# Side-chain swaps in a nanobody modelled against Rof

The nanobody covered a patch of strands and adjoining loops on Rof, a bacterial transcriptional antiterminator, where charged and nonpolar side chains lie close together.

Rof sequence: MVKEADGYQPIDCALHDELLARATLRRPVELSYLDEANEERTVRGRIVDVFARDRAEYLRLEGGLEVRLDKLTRLDGEKVR

Starting nanobody: QVQLVESGGGSVQAGGSLRLSCAASGRTDSLYTVAWFRQAPGKERENVAVIEWDGTSTYYAESVKGRFTISRDNAKNTVYLQMNSLKPEDTAVYYCAAALYYTIGNMRASDAAYWGQGTQVTVSS

Modelled complex:
Amino acid sequence: MVKEADGYQPIDCALHDELLARATLRRPVELSYLDEANEERTVRGRIVDVFARDRAEYLRLEGGLEVRLDKLTRLDGEKVR
Amino acid sequence: QVQLVESGGGSVQAGGSLRLSCAASGRTDSLYTVAWFRQAPGKERENVAVIEWDGTSTYYAESVKGRFTISRDNAKNTVYLQMNSLKPEDTAVYYCAAALYYTIGNMRASDAAYWGQGTQVTVSS
């Protein structure tokens, strides 16, 4: 799927808002993402921050894992993007 | 703020059994995952078994599947590794590790927030 961004940060605004809400509530989530080797990982934990760095957006789980938001593939089992 | 203490290591002949314990203390309510790793001399630390802190899921490395069992005693905040049919290749320092998130499948060492000090297991021929 081709993304326009900078715009190229380009998760849906509704998804971004959902992640912020979960970070505020500190409820555990299950998320899947592509790591640095483009291999999919699935983790379950609490989002403690959603932030921007170097023109990209990230989430951070309690325990220190950071995931770039355009690498997410699933949130609570539902495919994203 | 979590301390992990391993015990139960020792020497045993091939074919024997050992049970390792990992006692967790401190703020254990934040833990999601406890795992056992091992490190043989000259090798990298490798994940052996994983248990979700609430006990719902487990994972085992292929090299130990069917021989090792990870379990948890909720009342004692303690995780066990029952090691049966031990082989000389199982000789290693065994470490307990804990994470604040759960990974499906194996756990990477980088996922651990806390480590124990290790307990030696030696399996002789």

Nothing was measured: all structures were predicted, and each effect was obtained by comparing computed interfaces. Every mutant was built from and compared with the parent, the best design up to that point. Residues belong to the nanobody unless labelled Rof, and numbering is sequential along each chain, without an antibody scheme.

## Tyrosine 101 to glutamate, threonine 103 to serine

These CDR3 swaps were predicted to destabilize the complex severely. Tyr101 had lain against Rof Val43, Leu61, Gly63 and Leu65, and Thr103 against Rof Val43. The mutant could not be placed reliably, but a carboxylate would be a poor match for so nonpolar a patch.

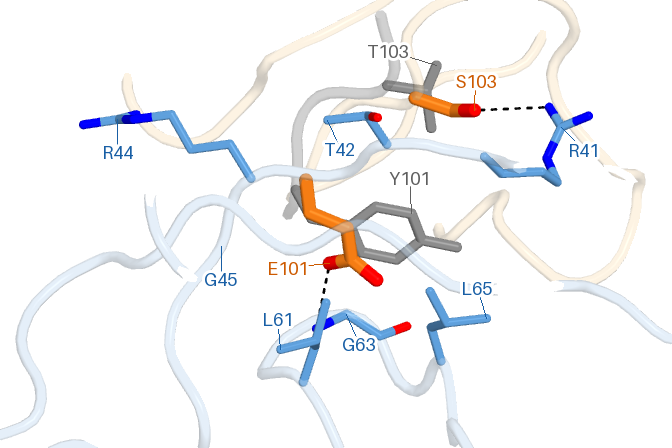
Tyrosine 101 to glutamate and threonine 103 to serine near Rof Thr42, Leu61 and Leu65, with old side chains gray, new ones orange and Rof residues blue. Each close-up shows one of several predicted models, with close polar atoms joined by dashes; the discussion ignores those that don't recur across predictions.

## Tyrosine 101 to isoleucine, aspartate 111 to asparagine

Computed binding fell steeply, again without a reliable pose. Isoleucine kept position 101 nonpolar but lacked the ring's reach, while asparagine removed the charge with which Asp111, also in CDR3, had paired with Rof Arg41. Either could have been responsible.

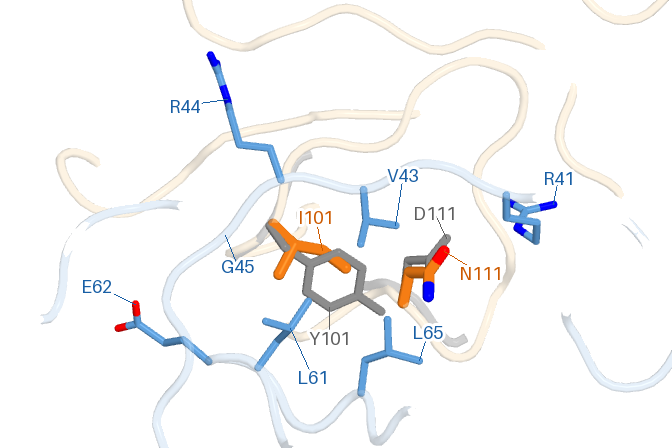
Tyrosine 101 to isoleucine and aspartate 111 to asparagine, with Rof Arg41, Val43 and Leu61.

## Leucine 100 to histidine, isoleucine 104 to glutamate

The calculation favored this CDR3 mutant, which became the parent. His100 rested on Rof Glu62 and Gly63, as leucine had. Glu104 kept the backbone hydrogen bonding and packing with Rof Thr42 and added a salt bridge to Rof Arg44, which plausibly outweighed the nearby like charge of Rof Glu30. Tyr32 also gained contact with Rof Arg44, while Thr103 left Rof Val43.

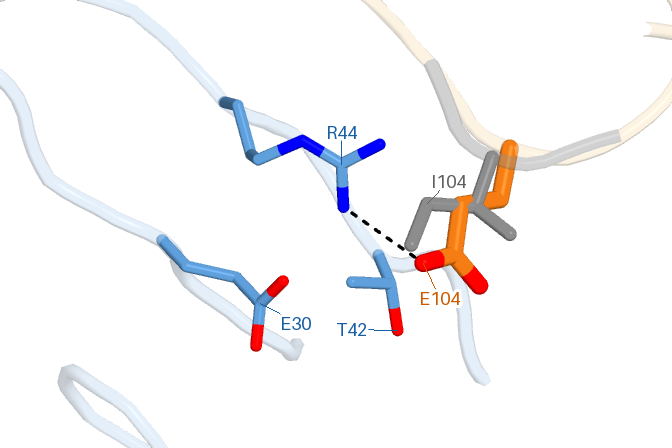
Isoleucine 104 to glutamate, with Rof Glu30, Thr42 and Arg44.

## Tyrosine 32 to asparagine, tyrosine 102 to threonine

The pair was predicted to weaken binding. Both rings, one in CDR1 and one in CDR3, had packed against Rof Arg44. Asn32 only grazed it, Thr102 kept just the backbone hydrogen bond, and Glu52 lost its salt bridge to it. Uncovering this arginine may have caused the decline.

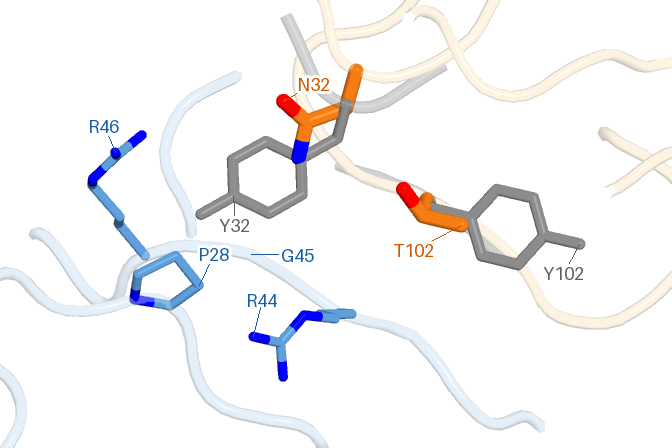
Tyrosine 32 to asparagine and tyrosine 102 to threonine, with Rof Arg44 and Gly45.

## Tyrosine 102 to phenylalanine, threonine 103 to valine

Computed binding went up, and both swaps were carried forward. Phe102 preserved the packing and backbone hydrogen bond with Rof Arg44. Thr103 had leaned on Rof Arg41, and Val103 reached Rof Val43 as well. Exchanging a hydroxyl for a methyl probably suited that nonpolar neighbour.

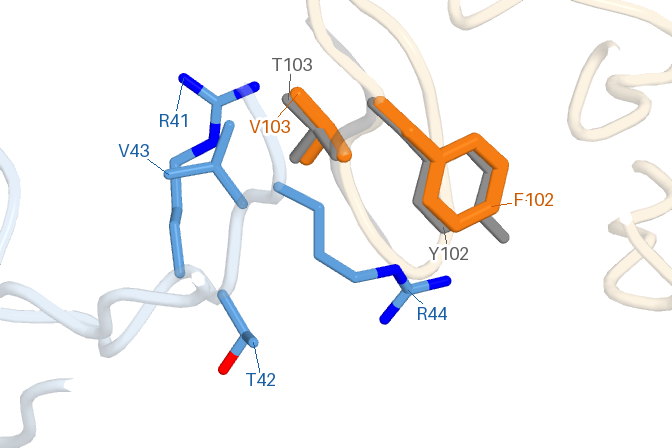
Tyrosine 102 to phenylalanine and threonine 103 to valine, with Rof Arg41, Val43 and Arg44.

## Tyrosine 101 to valine, arginine 108 to lysine

This mutant was strongly disfavored by the calculation. Val101 still met Rof Val43 and Leu61 but fell short of Rof Gly63 and Leu65. In CDR3, Lys108 retained the salt bridge to Rof Asp35 and added one to Rof Glu36, making the missing ring the likelier cause.

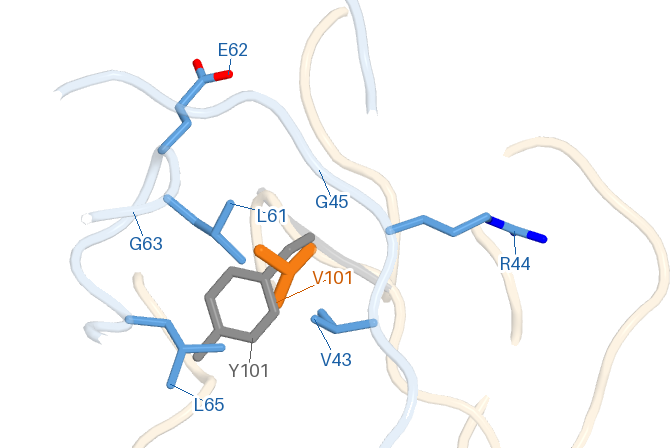
Tyrosine 101 to valine, with Rof Val43, Leu61, Gly63 and Leu65.

## Tyrosine 32 to phenylalanine, threonine 33 to alanine

These CDR1 swaps were predicted to stabilize the complex and entered the parent. Phe32 kept the ring's packing on Rof Pro28, Arg44, Gly45 and Arg46 but gave up a hydrogen bond to Rof Arg46. Neither residue at position 33 touched Rof consistently, so the contacts did not explain the gain.

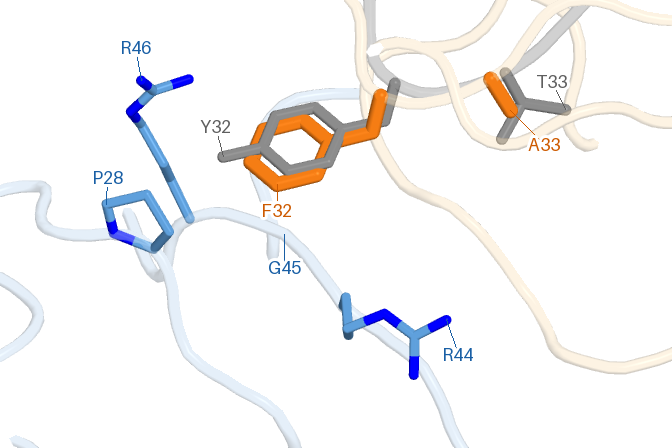
Tyrosine 32 to phenylalanine and threonine 33 to alanine, with Rof Pro28, Arg44, Gly45 and Arg46.

## Phenylalanine 102 to leucine, valine 103 to threonine

Computed binding went down. Leu102 held the backbone hydrogen bond to Rof Arg44 without the ring's packing, and Thr103 merely brushed Rof Val43, where valine had packed. New contacts from Ser30 and Leu31 apparently did not compensate.

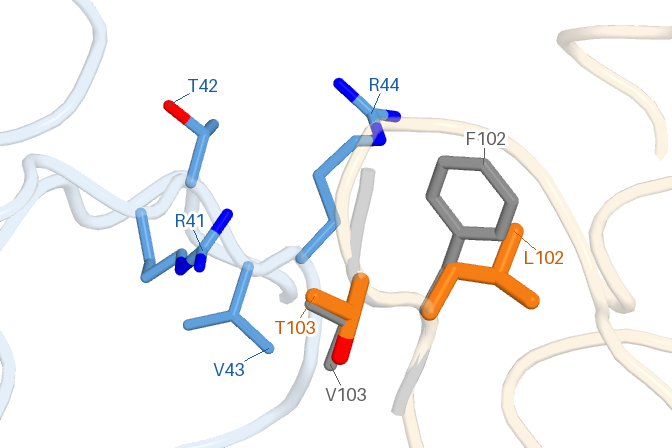
Phenylalanine 102 to leucine and valine 103 to threonine, with Rof Val43 and Arg44.

## Glutamate 52 to arginine, asparagine 106 to tyrosine

The calculation disfavored this combination. In CDR2, Arg52 replaced a salt bridge to Rof Arg44 with a like charge, and Ser57, Phe102 and Glu104 also lost interactions with that arginine. This disruption seemed to outweigh the packing and hydrogen bonds that Tyr106, in CDR3, gained with Rof Arg41.

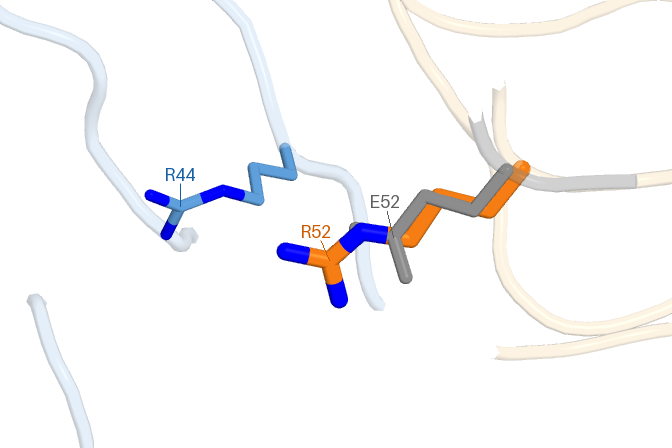
Glutamate 52 to arginine beside Rof Arg44.

## Tyrosine 101 to asparagine, arginine 108 to aspartate

A large loss of binding was predicted. Asn101 hydrogen-bonded to the backbone of Rof Glu62 but no longer covered Rof Gly63 or Leu65. Asp108 forfeited the salt bridges to Rof Asp35 and Glu36, which would be expected to repel it. Glu104 also lost its backbone pairing with Rof Thr42.

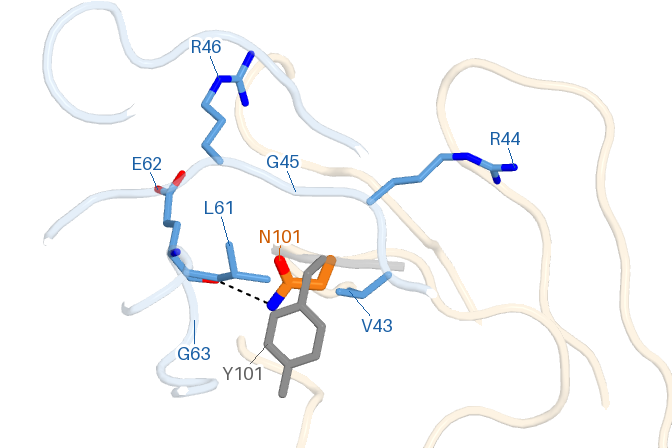
Tyrosine 101 to asparagine, with Rof Val43, Leu61, Glu62 and Gly63.

## Phenylalanine 32 to alanine, glutamate 104 to leucine

Computed binding was essentially unchanged, and the parent was retained. Ala32 lost nearly all the ring's contacts. Leu104 kept the backbone pairing with Rof Thr42, packed on Rof Arg44 in place of the salt bridge, and removed the like charge near Rof Glu30. Either both positions were tolerant or the effects cancelled.

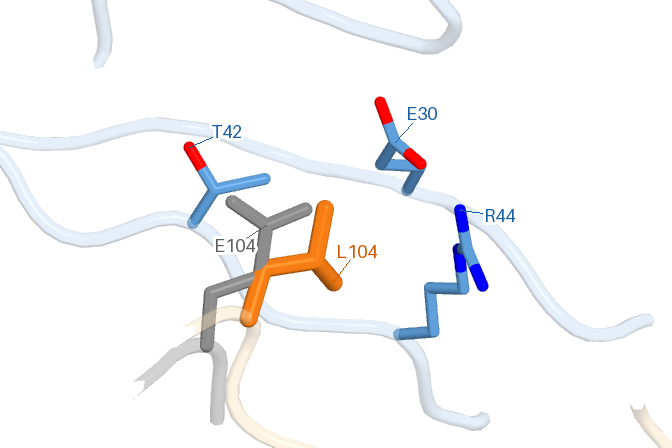
Glutamate 104 to leucine, with Rof Glu30, Thr42 and Arg44.

## Histidine 100 to leucine, phenylalanine 102 to tyrosine

The calculation had no clear preference, so the parent stayed. Both reversions preserved their contacts, Leu100 with Rof Glu62 and Gly63, and Tyr102 with Rof Arg44. This suggested that the earlier gains owed more to the accompanying swaps, Glu104 and Val103.

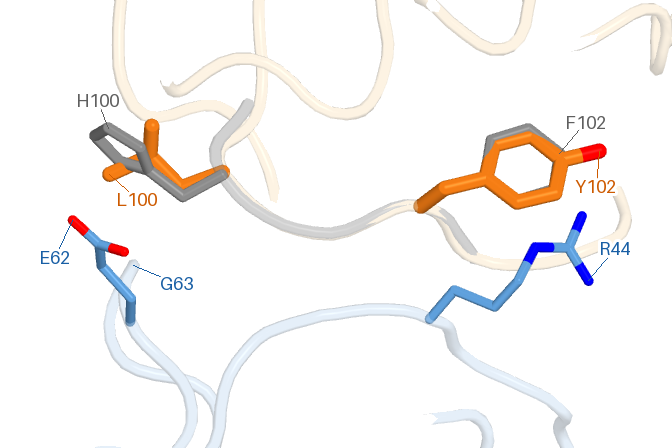
Histidine 100 to leucine and phenylalanine 102 to tyrosine, with Rof Arg44, Glu62 and Gly63.

## Serine 30 to phenylalanine, valine 103 to lysine

This mutant was predicted to destabilize the complex greatly. In CDR1, Phe30 packed on Rof Arg46, which serine had only skimmed. Lys103 still touched Rof Val43, but brought a positive charge to a nonpolar spot near Rof Arg41, a possible source of the penalty. Ser57 and Phe102 lost their side-chain contacts with Rof Arg44.

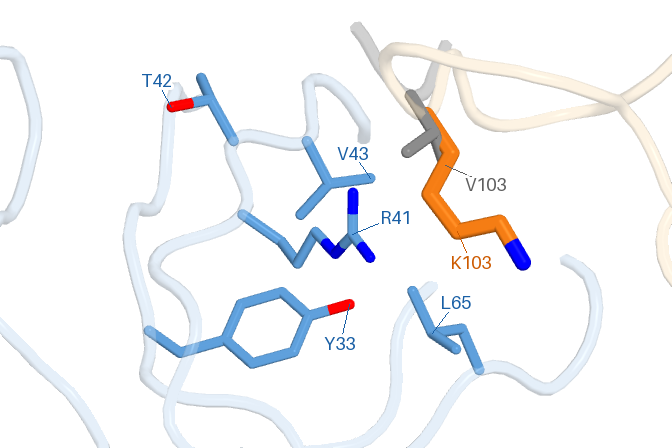
Valine 103 to lysine, with Rof Arg41, Val43 and Leu65.

## Phenylalanine 32 to leucine, alanine 99 to serine

Predicted binding stayed about level, and neither swap was kept. Leu32 made only glancing contact with Rof Arg44, Gly45 and Arg46, while position 99 in CDR3 remained without a steady partner. The ring at position 32 again appeared dispensable.

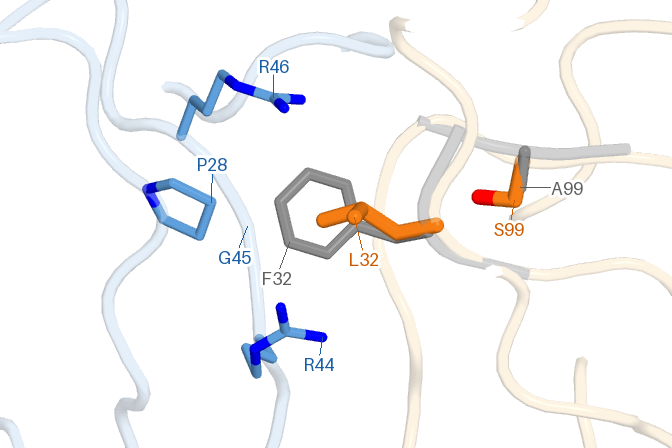
Phenylalanine 32 to leucine and alanine 99 to serine, with Rof Pro28, Arg44 and Arg46.

## Phenylalanine 32 to asparagine, arginine 108 to glutamate

Computed binding dropped sharply. Asn32 lost the ring's packing, and Glu108 lost the salt bridges to Rof Asp35 and Glu36. Since other small residues had been tolerated at position 32, the charge reversal was the stronger suspect, although asparagine's polarity may have contributed.

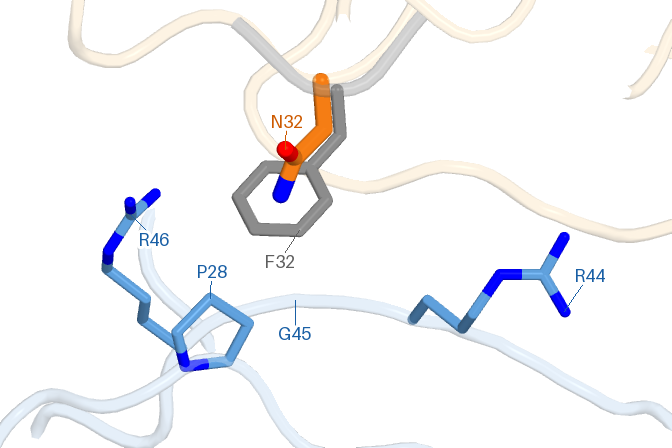
Phenylalanine 32 to asparagine, with Rof Pro28, Arg44, Gly45 and Arg46.

## Tyrosine 101 to aspartate, glutamate 104 to tyrosine

The calculation heavily disfavored these swaps. Asp101 hydrogen-bonded to the backbone of Rof Gly63 but packed only on Rof Leu61. Tyr104 traded its salt bridge for packing on Rof Arg44 and hydrogen bonds to Rof Glu30 and Arg41. Those additions apparently could not offset a short, charged residue on the nonpolar patch.

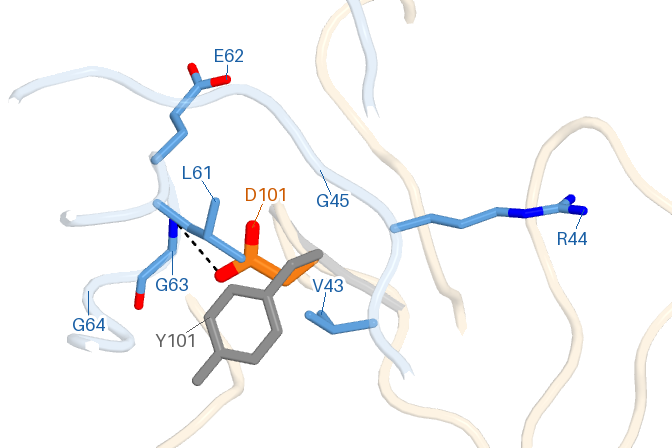
Tyrosine 101 to aspartate, with Rof Val43, Leu61 and Gly63.

## Tyrosine 101 to histidine, glutamate 104 to glutamine

Binding was predicted to weaken substantially. His101 reached Rof Val43 and Leu65 but missed Rof Leu61 and Gly63, suggesting that a smaller, more polar ring was insufficient. Gln104 stayed paired with Rof Thr42 but lost the salt bridge to Rof Arg44.

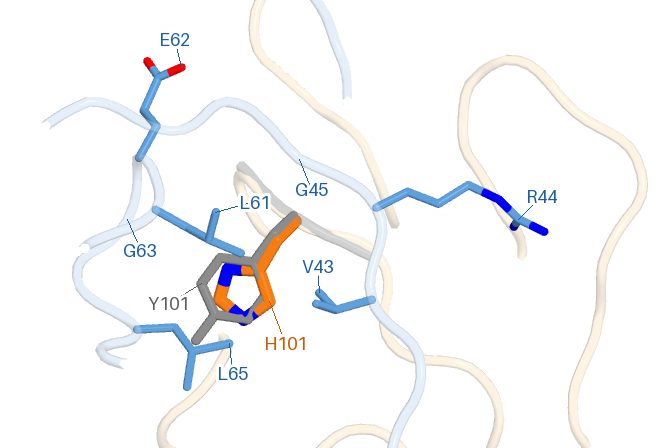
Tyrosine 101 to histidine, with Rof Val43, Leu61, Gly63 and Leu65.

## Glutamate 52 to lysine, arginine 108 to proline

The model predicted a far less stable complex. Lys52 set a positive charge beside Rof Arg44, its former salt-bridge partner, and Pro108 no longer engaged Rof Asp35 or Glu36. Both charge-paired sites were thus lost together.

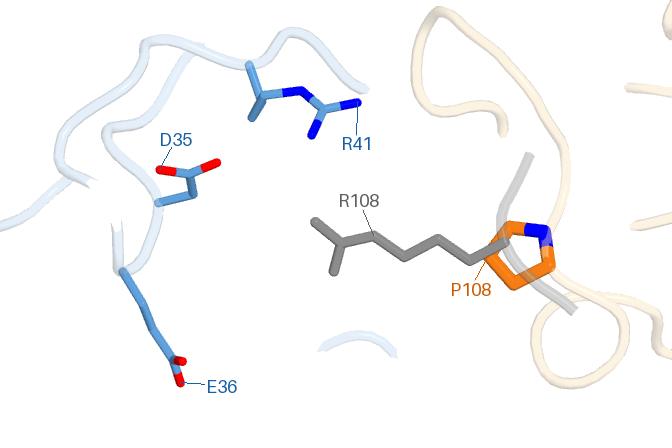
Arginine 108 to proline, with Rof Asp35, Glu36 and Arg41.

## Phenylalanine 32 to tryptophan, glutamate 52 to proline

Computed binding went down by a wide margin. Trp32 covered the same Rof residues as phenylalanine, whereas Pro52 lost the salt bridge to Rof Arg44, and Ser57 lost its hydrogen bond there. Proline, which may also distort CDR2, was the more probable cause.

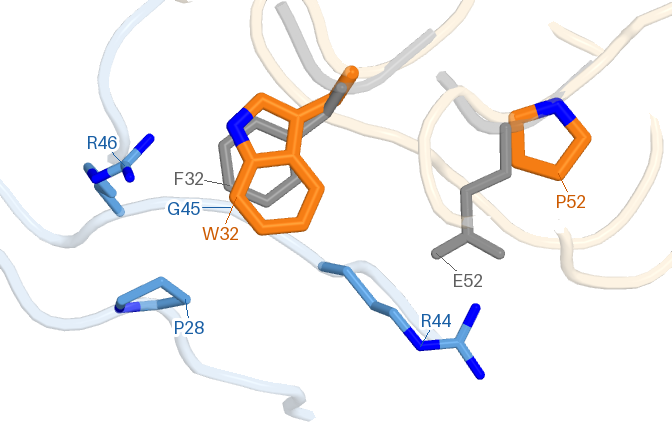
Phenylalanine 32 to tryptophan and glutamate 52 to proline, with Rof Pro28, Arg44 and Arg46.

## The resulting design and the preferences of Rof

The best design carried Phe32, Ala33, His100, Phe102, Val103 and Glu104. Its interface was modelled with confidence, and its predicted binding was much stronger than that of the starting nanobody.

Final nanobody: QVQLVESGGGSVQAGGSLRLSCAASGRTDSLFAVAWFRQAPGKERENVAVIEWDGTSTYYAESVKGRFTISRDNAKNTVYLQMNSLKPEDTAVYYCAAAHYFVEGNMRASDAAYWGQGTQVTVSS

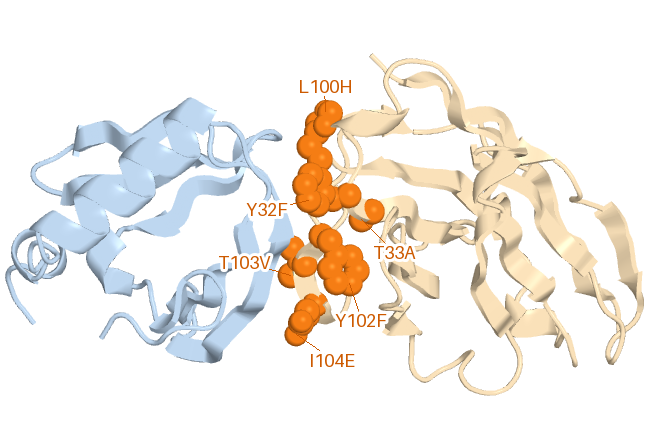
The whole final complex, with Rof pale blue, the nanobody pale orange and side chains that differ from the start as orange spheres.

Because swaps came in pairs, the preferences at single positions remained inferences. The predictions most consistently favored Tyr101 spanning Rof Val43, Leu61, Gly63 and Leu65, with a small nonpolar Val103 alongside. They favored backbone pairing of positions 102 and 104 with the Rof strand at Arg44 and Thr42. Around Rof Arg44 they preferred an aromatic ring at 102 and an acid at 52, with glutamate or possibly leucine at 104. Facing Rof Asp35 and Glu36, they favored a positive side chain at 108.

Positions 32 and 100 appeared more permissive. The calculations argued against smaller or charged residues at 101, loss of the ring at 102, lysine at 103, a basic residue or proline at 52, and an acid or proline at 108.